# Nanobody variants against a P-II family nitrogen regulator

The target is a P-II family nitrogen regulator from Eubacteriales.

Target sequence: MELSRIEIITNNSKIEALKNAMGKYGITGMTVSQVLGCGVQFGTQEYEVEQKKEPTLLPKDLVMLVLPTKDVPAFLKFVQEELYTGHIGDGKIFVSAVTNAIRVRTGEDGLDALCQN

Starting nanobody, numbered sequentially: QVQLQESGGGLVQAGGSLRLSCAASGRTSSIHAMGWFRQAPGKEREFVATILLKIDFTYYTDSVKGRFTISRDNAKNTVYLQMNSLKPDDTAVYYCAASTRKTPFISLEREYDYWGQGTQVTVSS

Predicted starting complex, target first:
Amino acid sequence: MELSRIEIITNNSKIEALKNAMGKYGITGMTVSQVLGCGVQFGTQEYEVEQKKEPTLLPKDLVMLVLPTKDVPAFLKFVQEELYTGHIGDGKIFVSAVTNAIRVRTGEDGLDALCQN
Amino acid sequence: QVQLQESGGGLVQAGGSLRLSCAASGRTSSIHAMGWFRQAPGKEREFVATILLKIDFTYYTDSVKGRFTISRDNAKNTVYLQMNSLKPDDTAVYYCAASTRKTPFISLEREYDYWGQGTQVTVSS
């Protein structure tokens, strides 16, 4: 079974809305990290001066989860439908291949490492 | 514990429409997702559409998007698949499936633990 890692980068102010939406979908196996990020500086409302000489790092949240690759399109559609521009529109979603997942306690791997039954 | 009964299949001309129904009985309160899969002769069973019952989220495979609509009737524990603009490639046995997993991966067949017997849909050119 092919697996994909989903990484969602969003502003700290949007994380609670994202967590609530993912809970409605039924996703409970996610990891949230606090990070600093540099993005498109022209995209912020108040950012328009010519201070483009060096990147500015801003607080962001990184949400990570792993899904079966076949289910990624369904998940992304849900995120898009539940989150309008104000919540995730400034963020990015990265999808990458995961070669395996292993549940340390049981040795289960692949999709079985992700399933709760 | 859960029984699923499909109905509504049949023979139809290309461009026509059919509405499939799937009635659930038994421990229906344990069902979190219901959907449709199909199997054409000589091919593997493939995902068609599903609905998460708690929030009415719907998802479709690309080849039916815009032509098929999944919906539900809460009062009757029934899920429908309205199939419009049917093509010969839609010919298959259509299976209703239900998942009692709280967090199913909704497009994966193995996440569905109850299945109907299937209903034949044949689209003639």
């Amino acid at each position: 079974m092919e697996l994909s890692r989903i990484e969602i980068i969003t502003n700290n102010s949007k994380i609670e809305a994202l967590k609530n939406a993912m809970g409605k979908y039924g996703i409970t196996g996610m990891t949230v990290s606090q990070v600093l990020g540099c993005g498109v500086q022209f995209g912020t409302q108040e950012y328009e001066v010519e201070q483009k000489k060096e990147p500015t790092l801003l607080p962001k949240d990184l949400v990570m989860l792993v899904l079966p690759t076949k289910d990624v399109p369904a998940f992304l559609k849900f995120v898009q439908e539940e989150l309008y521009t104000g919540h995730i529109g400034d963020g990015k979603i990265f999808v990458s291949a995961v070669t395996n997942a292993i549940r340390v306690r049981t040795g289960e791997d692949g999709l079985d490492a992700l399933c709760q039954n | 514990q859960v029984q699923l009964q499909e109905s509504g299949g049949g023979l139809v001309q290309a461009g026509g429409s059919l509405r499939l129904s799937c009635a659930a009985s038994g421990r229906t309160s344990s069902i979190h997702a219901m959907g449709w899969f199909r199997q054409a002769p000589g091919k593997e069973r493939e995902f068609v559409a599903t609905i998460l019952l708690k929030i009415d989220f719907t998802y479709y495979t690309d080849s039916v998007k815009g032509r098929f609509t999944i919906s539900r009737d809460n009062a009757k524990n029934t899920v429908y698949l309205q199939m419009n603009s049917l093509k010969p490639d839609d010919t298959a046995v259509y299976y209703c499936a239900a998942s009692t997993r709280k967090t199913p991966f909704i497009s994966l067949e193995r996440e569905y633990d109850y299945w109907g017997q299937g209903t034949q849909v044949t689209v003639s050119s």

All structures and binding outcomes here are computed predictions, with no experimental measurements behind them.

## Variant 1

The binder swaps are I55->R, Y59->I, F105->E and R110->F. On the target, I55 touches K24 and F78, Y59 touches P73, A74 and K77, F105 touches L67, P68, D71 and L111, and R110 contacts L111 and salt-bridges D112.

The modelled interface deteriorates sharply, leaving no reliable pose. Putting charges on largely hydrophobic patches is a plausible cause.

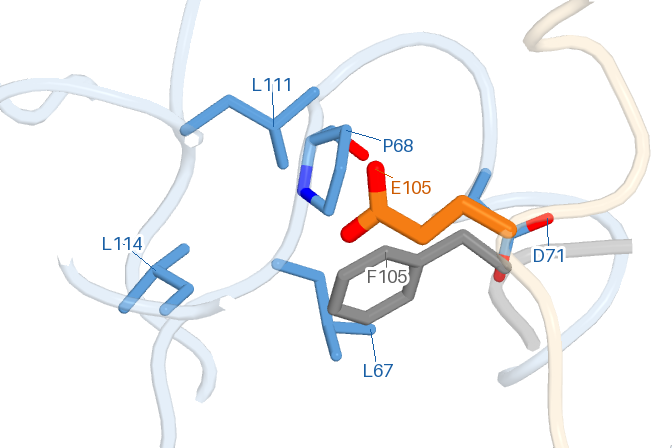
Overlay of F105->E near target L67, P68, D71 and L111, with the old side chain gray, the new one orange and target residues blue. Dashes in these pictures mark polar contacts in a single prediction; a bond that most other predictions lack is treated as absent in the text.

## Variant 2

R101->V and P104->A alter CDR3. R101 only grazes target N117, and P104 has no persistent contact.

The pair is predicted to boost binding and becomes the incumbent. V101 makes no lasting contact, while A104 packs against target Y25 and I27 and forms a backbone hydrogen bond with G26. Y59 loses target K77. The loop may seat better, though neither swap is tested alone.

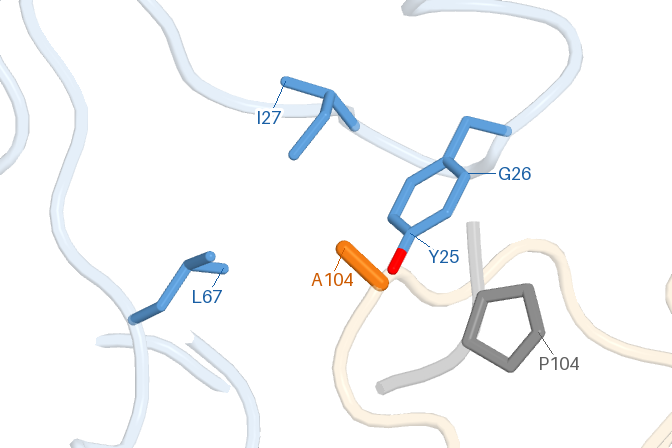
Overlay of P104->A near target Y25, G26, I27 and L67.

## Variant 3

Next come L52->F, T103->V, L108->I and R110->P. L52 rests on target Y25, T103 brushes Y25 and G26, L108 covers P68, K70 and L111, and R110 pairs with D112.

Predicted binding falls steeply, without a credible pose. Proline removes the salt bridge and may distort CDR3.

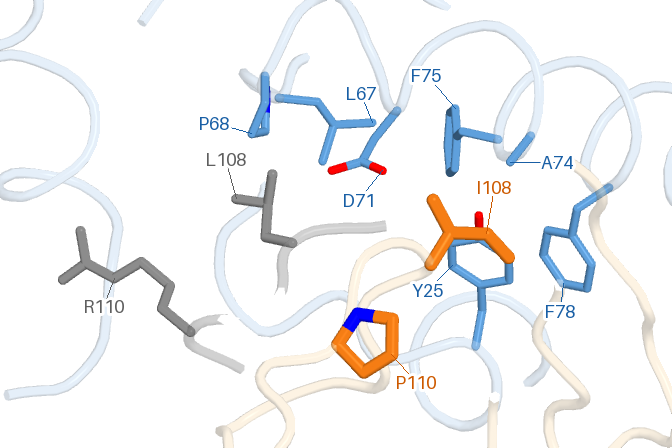
Overlay of L108->I and R110->P with target L67, P68 and D71.

## Variant 4

This combines T58->M, T100->D, A104->L and I106->G. T58 hydrogen-bonds through its backbone to target K77, T100 has no stable contact, A104 meets Y25 through I27, and I106 touches A74.

The modelled interface deteriorates badly, and the placement is uncertain. Leucine may crowd the target loop, while glycine sacrifices packing and rigidity.

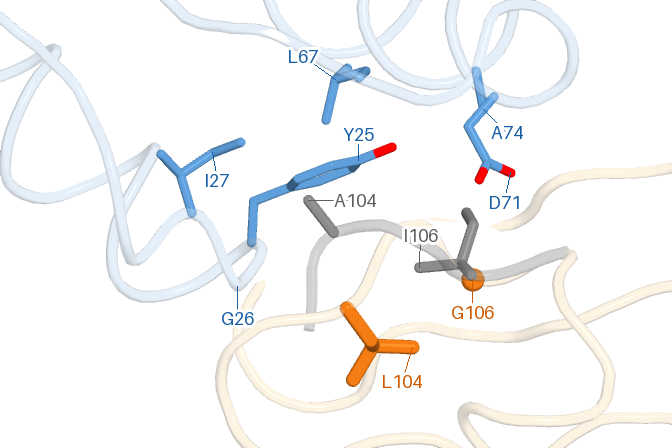
Overlay of A104->L and I106->G near target Y25, G26, I27 and A74.

## Variant 5

The swaps are I55->L and F105->N. I55 contacts target K24, Y25 and F78, and F105 lies among L67, P68, L111, L114 and C115.

Together they are predicted to diminish binding greatly, with no dependable pose. Small, polar asparagine probably cannot replace the ring in that greasy patch.

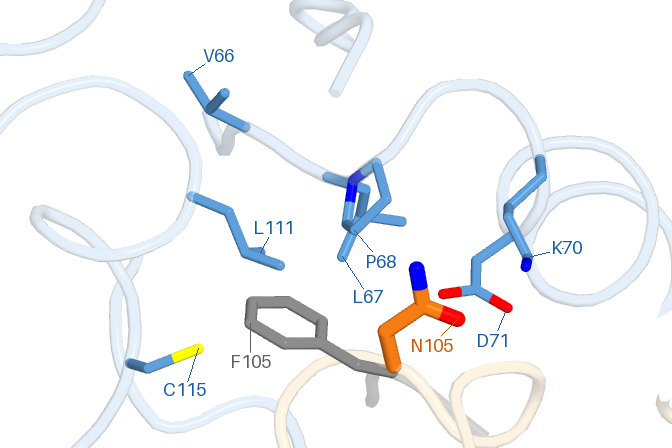
Overlay of F105->N near target L67, P68, L111 and C115.

## Variant 6

Y59->F removes a hydroxyl from the ring touching target P73 and A74. I106->V shortens another side chain on A74.

The modelled interface deteriorates severely, and no convincing pose emerges. The earlier contacts do not explain so large an effect.

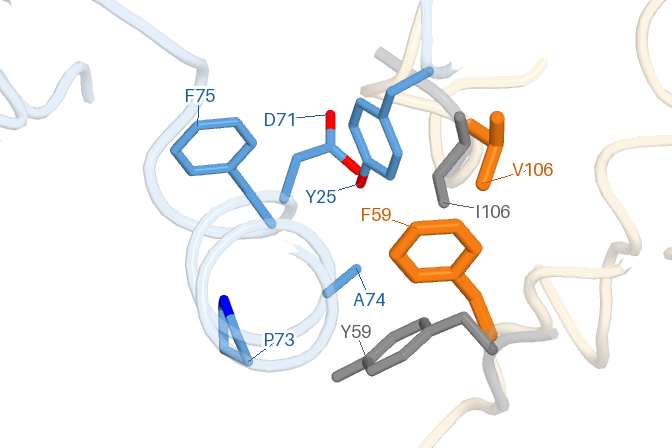
Overlay of Y59->F and I106->V near target P73 and A74.

## Variant 7

I106->L reshapes the contact with target A74, and R110->Y replaces the arginine meeting L111 and D112.

Expected binding drops heavily, with the pose unresolved. Tyrosine cannot keep the salt bridge, and leucine's different branching may also matter.

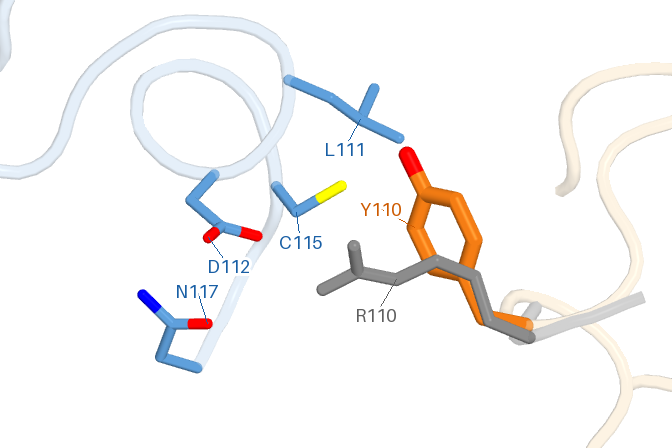
Overlay of R110->Y near target L111 and D112.

## Variant 8

Here the swaps are F57->L, T58->A, L108->R and R110->E. F57 spans target Y25, K77 and F78, T58 bonds to K77, L108 touches P68, K70 and L111, and R110 pairs with D112.

The modelled interface deteriorates drastically and has no trustworthy pose. Repulsion may contribute, since R108 would approach target K70 and E110 would face D112.

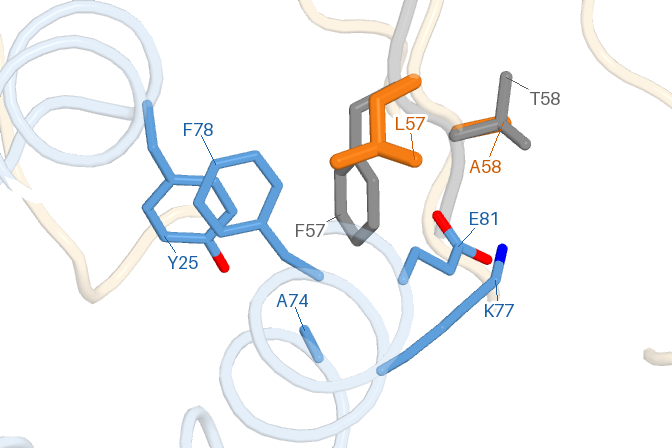
Overlay of F57->L and T58->A near target Y25, K77 and F78.

## Variant 9

K54->E changes a CDR2 residue with no regular contact. S107->T changes one that hydrogen-bonds to target D71 through both backbone and side chain.

The modelled interface improves, making this the incumbent. E54 packs against target K24, T107 keeps the bonds and adds packing on D71, and I106 gains Y25. Glutamate probably suits the nearby lysine, although no salt bridge appears, and threonine offers extra surface while retaining a hydroxyl.

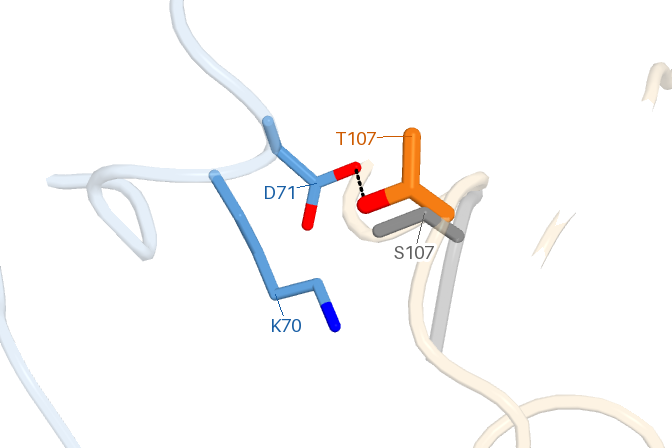
Close-up of S107->T beside target K70 and D71.

## Variant 10

L52->N alters a contact with target Y25, and T107->I alters the partner of D71.

A large loss of binding is predicted, with no settled pose. Both look mismatched, placing a polar amide against an aromatic ring and a hydrocarbon against a carboxylate.

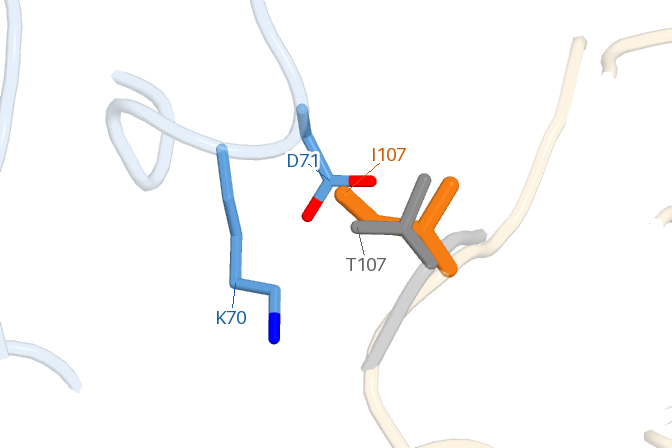
Overlay of T107->I beside target K70 and D71.

## Variant 11

This tries E54->K, F57->Y, A104->I and I106->P. E54 touches target K24, F57 touches Y25, K77 and F78, and A104 meets Y25 through I27. I106 packs against Y25 and A74, with a backbone bond to D71.

The modelled interface deteriorates greatly, losing any reliable pose. Isoleucine may be too bulky at 104, and proline lacks a backbone NH to donate.

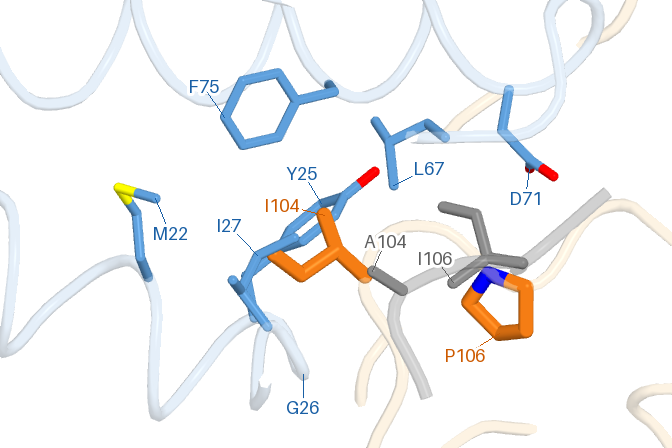
Overlay of A104->I and I106->P near target Y25, G26, I27 and D71.

## Variant 12

T107->I and R110->G replace the residues bonded to target D71 and D112, respectively.

They are predicted to diminish binding sharply, leaving the placement unclear. Neither new side chain can engage an aspartate, which is a likely reason.

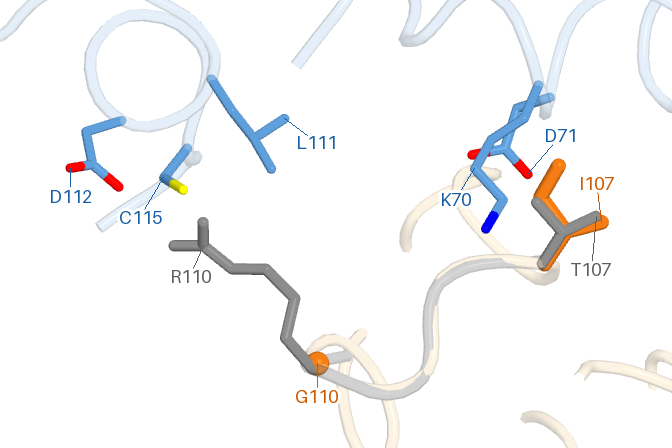
Overlay of T107->I and R110->G near target D71 and D112.

## Variant 13

The swaps are I55->V, T103->V, I106->V and T107->S. I55 touches target K24 and F78, T103 skims Y25 and G26, I106 touches Y25 and A74, and both I106 and T107 bond to D71.

The modelled interface deteriorates substantially. V55 and V103 keep the same partners, and the D71 bonds survive. However, V106 and S107 lose their packing, and A104 loses its bond to target G26. The shorter side chains apparently leave a looser fit.

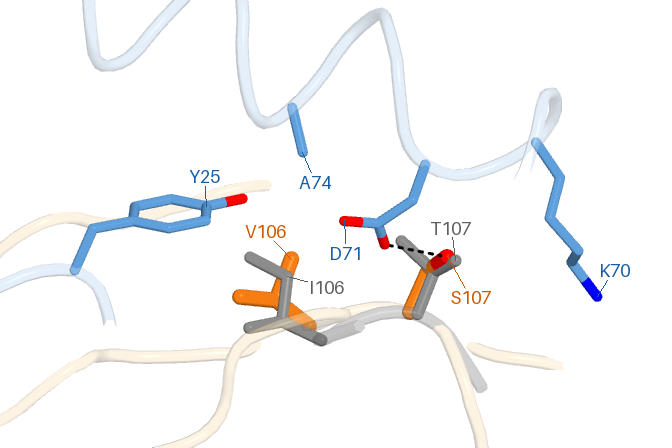
Close-up of I106->V and T107->S near target Y25, D71 and A74.

## Variant 14

This variant carries T58->W, A104->M, T107->Y and L108->W. T58 bonds to target K77, A104 meets Y25 through I27, T107 bonds to D71, and L108 touches M1, P68, K70 and L111.

Predicted binding declines steeply, and no clear pose results. The combined bulk may be too much, though no single swap can be blamed.

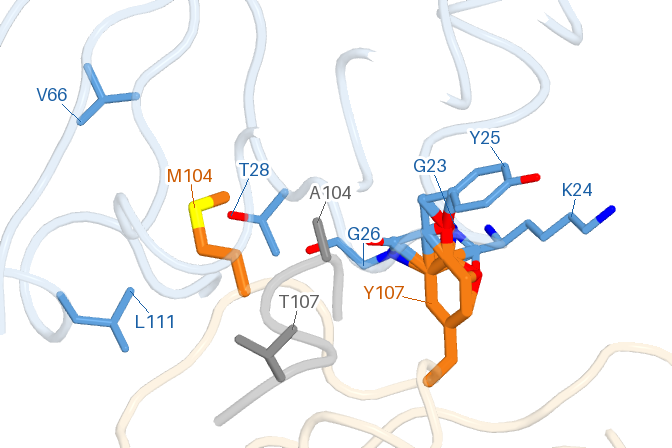
Close-up of A104->M and T107->Y with target K24, Y25 and G26.

## Variant 15

The swaps are L52->I, A104->P, F105->Y and L108->W. L52 touches target Y25, A104 meets Y25 through I27, F105 touches L67, P68, L111 and L114, and L108 touches M1, P68, K70 and L111.

The modelled interface improves, and this becomes the incumbent. W108 keeps leucine's partners and adds packing and a hydrogen bond with target D71, plausibly through its indole NH. The restored P104 lacks alanine's backbone bond but packs against target Y25, G26, I27 and L67. I52 keeps Y25, while Y105 retains only P68 and L111.

Elsewhere, binder H32 and I55 gain packing on target Y25, and F57 reaches E81. Binder K102 loses its bond to G23, and I106 releases D71 and A74. The broader packing seems to outweigh these losses, but credit belongs to the whole set.

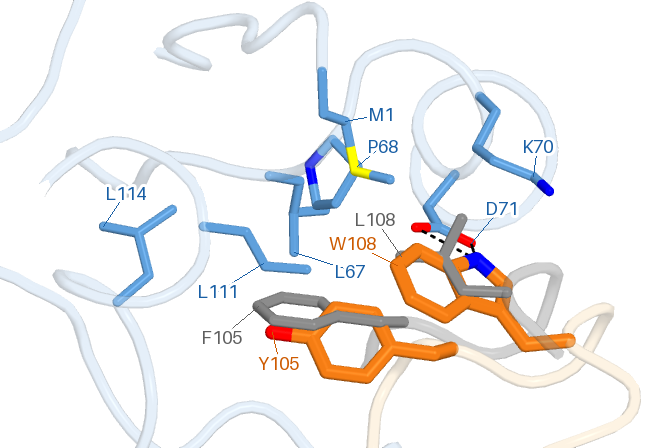
Close-up of L108->W and F105->Y near target M1, P68, D71 and L111.

## Variant 16

H32->F replaces a CDR1 residue that packs against target Y25 and hydrogen-bonds to its backbone. W108->L replaces the ring bonded to D71.

This pair is predicted to diminish binding. F32 packs against target Y25 and G26, L108 keeps only M1, P68 and K70, and neither forms a hydrogen bond. Binder K102 and Y105 recover contacts, while I55 and F57 lose their recent gains. The ring nitrogens probably supply useful bonds, though their effects are not separated.

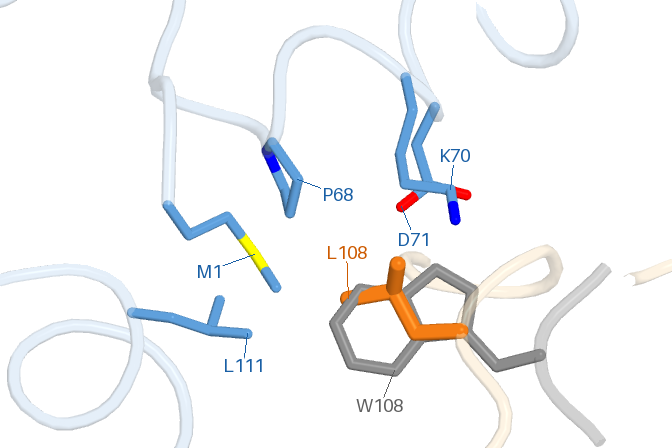
Close-up of W108->L near target M1, P68, K70 and D71.

## Variant 17

Y59->V changes the ring on target P73 and A74. T107->W changes a residue that now only grazes K70 and D71.

The modelled interface deteriorates markedly, without a believable pose. Valine may lose packing, and tryptophan may not fit.

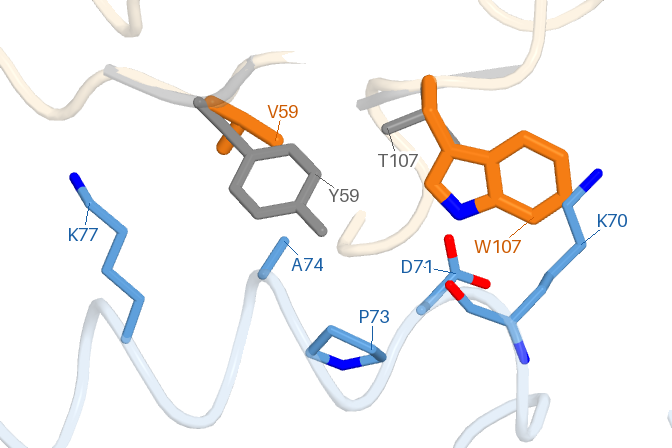
Overlay of T107->W and Y59->V near target K70, D71, P73 and A74.

## What the predictions favor

The best design is variant 15, with a confidently modelled interface and much better predicted binding than the start. It carries L52->I, K54->E, R101->V, F105->Y, S107->T and L108->W.

Final sequence: QVQLQESGGGLVQAGGSLRLSCAASGRTSSIHAMGWFRQAPGKEREFVATIILEIDFTYYTDSVKGRFTISRDNAKNTVYLQMNSLKPDDTAVYYCAASTVKTPYITWEREYDYWGQGTQVTVSS

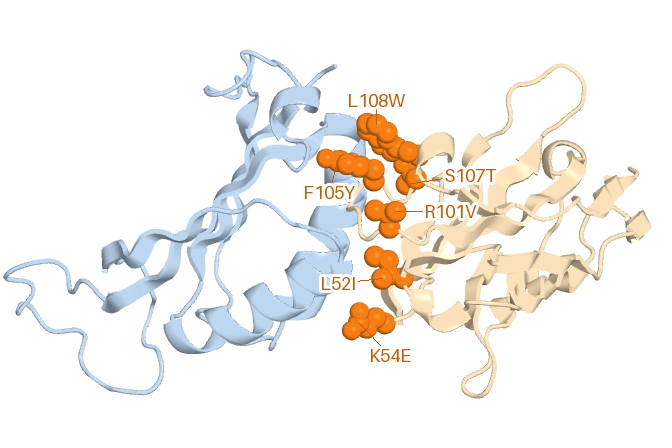
The final complex, with the target pale blue, the binder pale orange and side chains differing from the start as orange spheres.

The predictions favor surrounding target Y25 with binder H32, I52, I55, F57, P104 and I106, mostly hydrophobic side chains. E54 suits target K24. F57, the T58 backbone and Y59 hold the helix running from target P73 to E81. Aromatics at binder 105 and 108 cover target P68 and L111, with tryptophan also bonding to D71.

They also favor a compact alanine or proline at 104 and a small hydroxyl side chain at 107, though T107 makes little contact in the end. Avoid bulk at those two positions and nonaromatic polar or charged residues at 52, 55 and 105. Every variant replacing I106 or R110 fares far worse, although R110 is not among the final contacts. Because swaps always come in groups, each single-position preference remains an inference.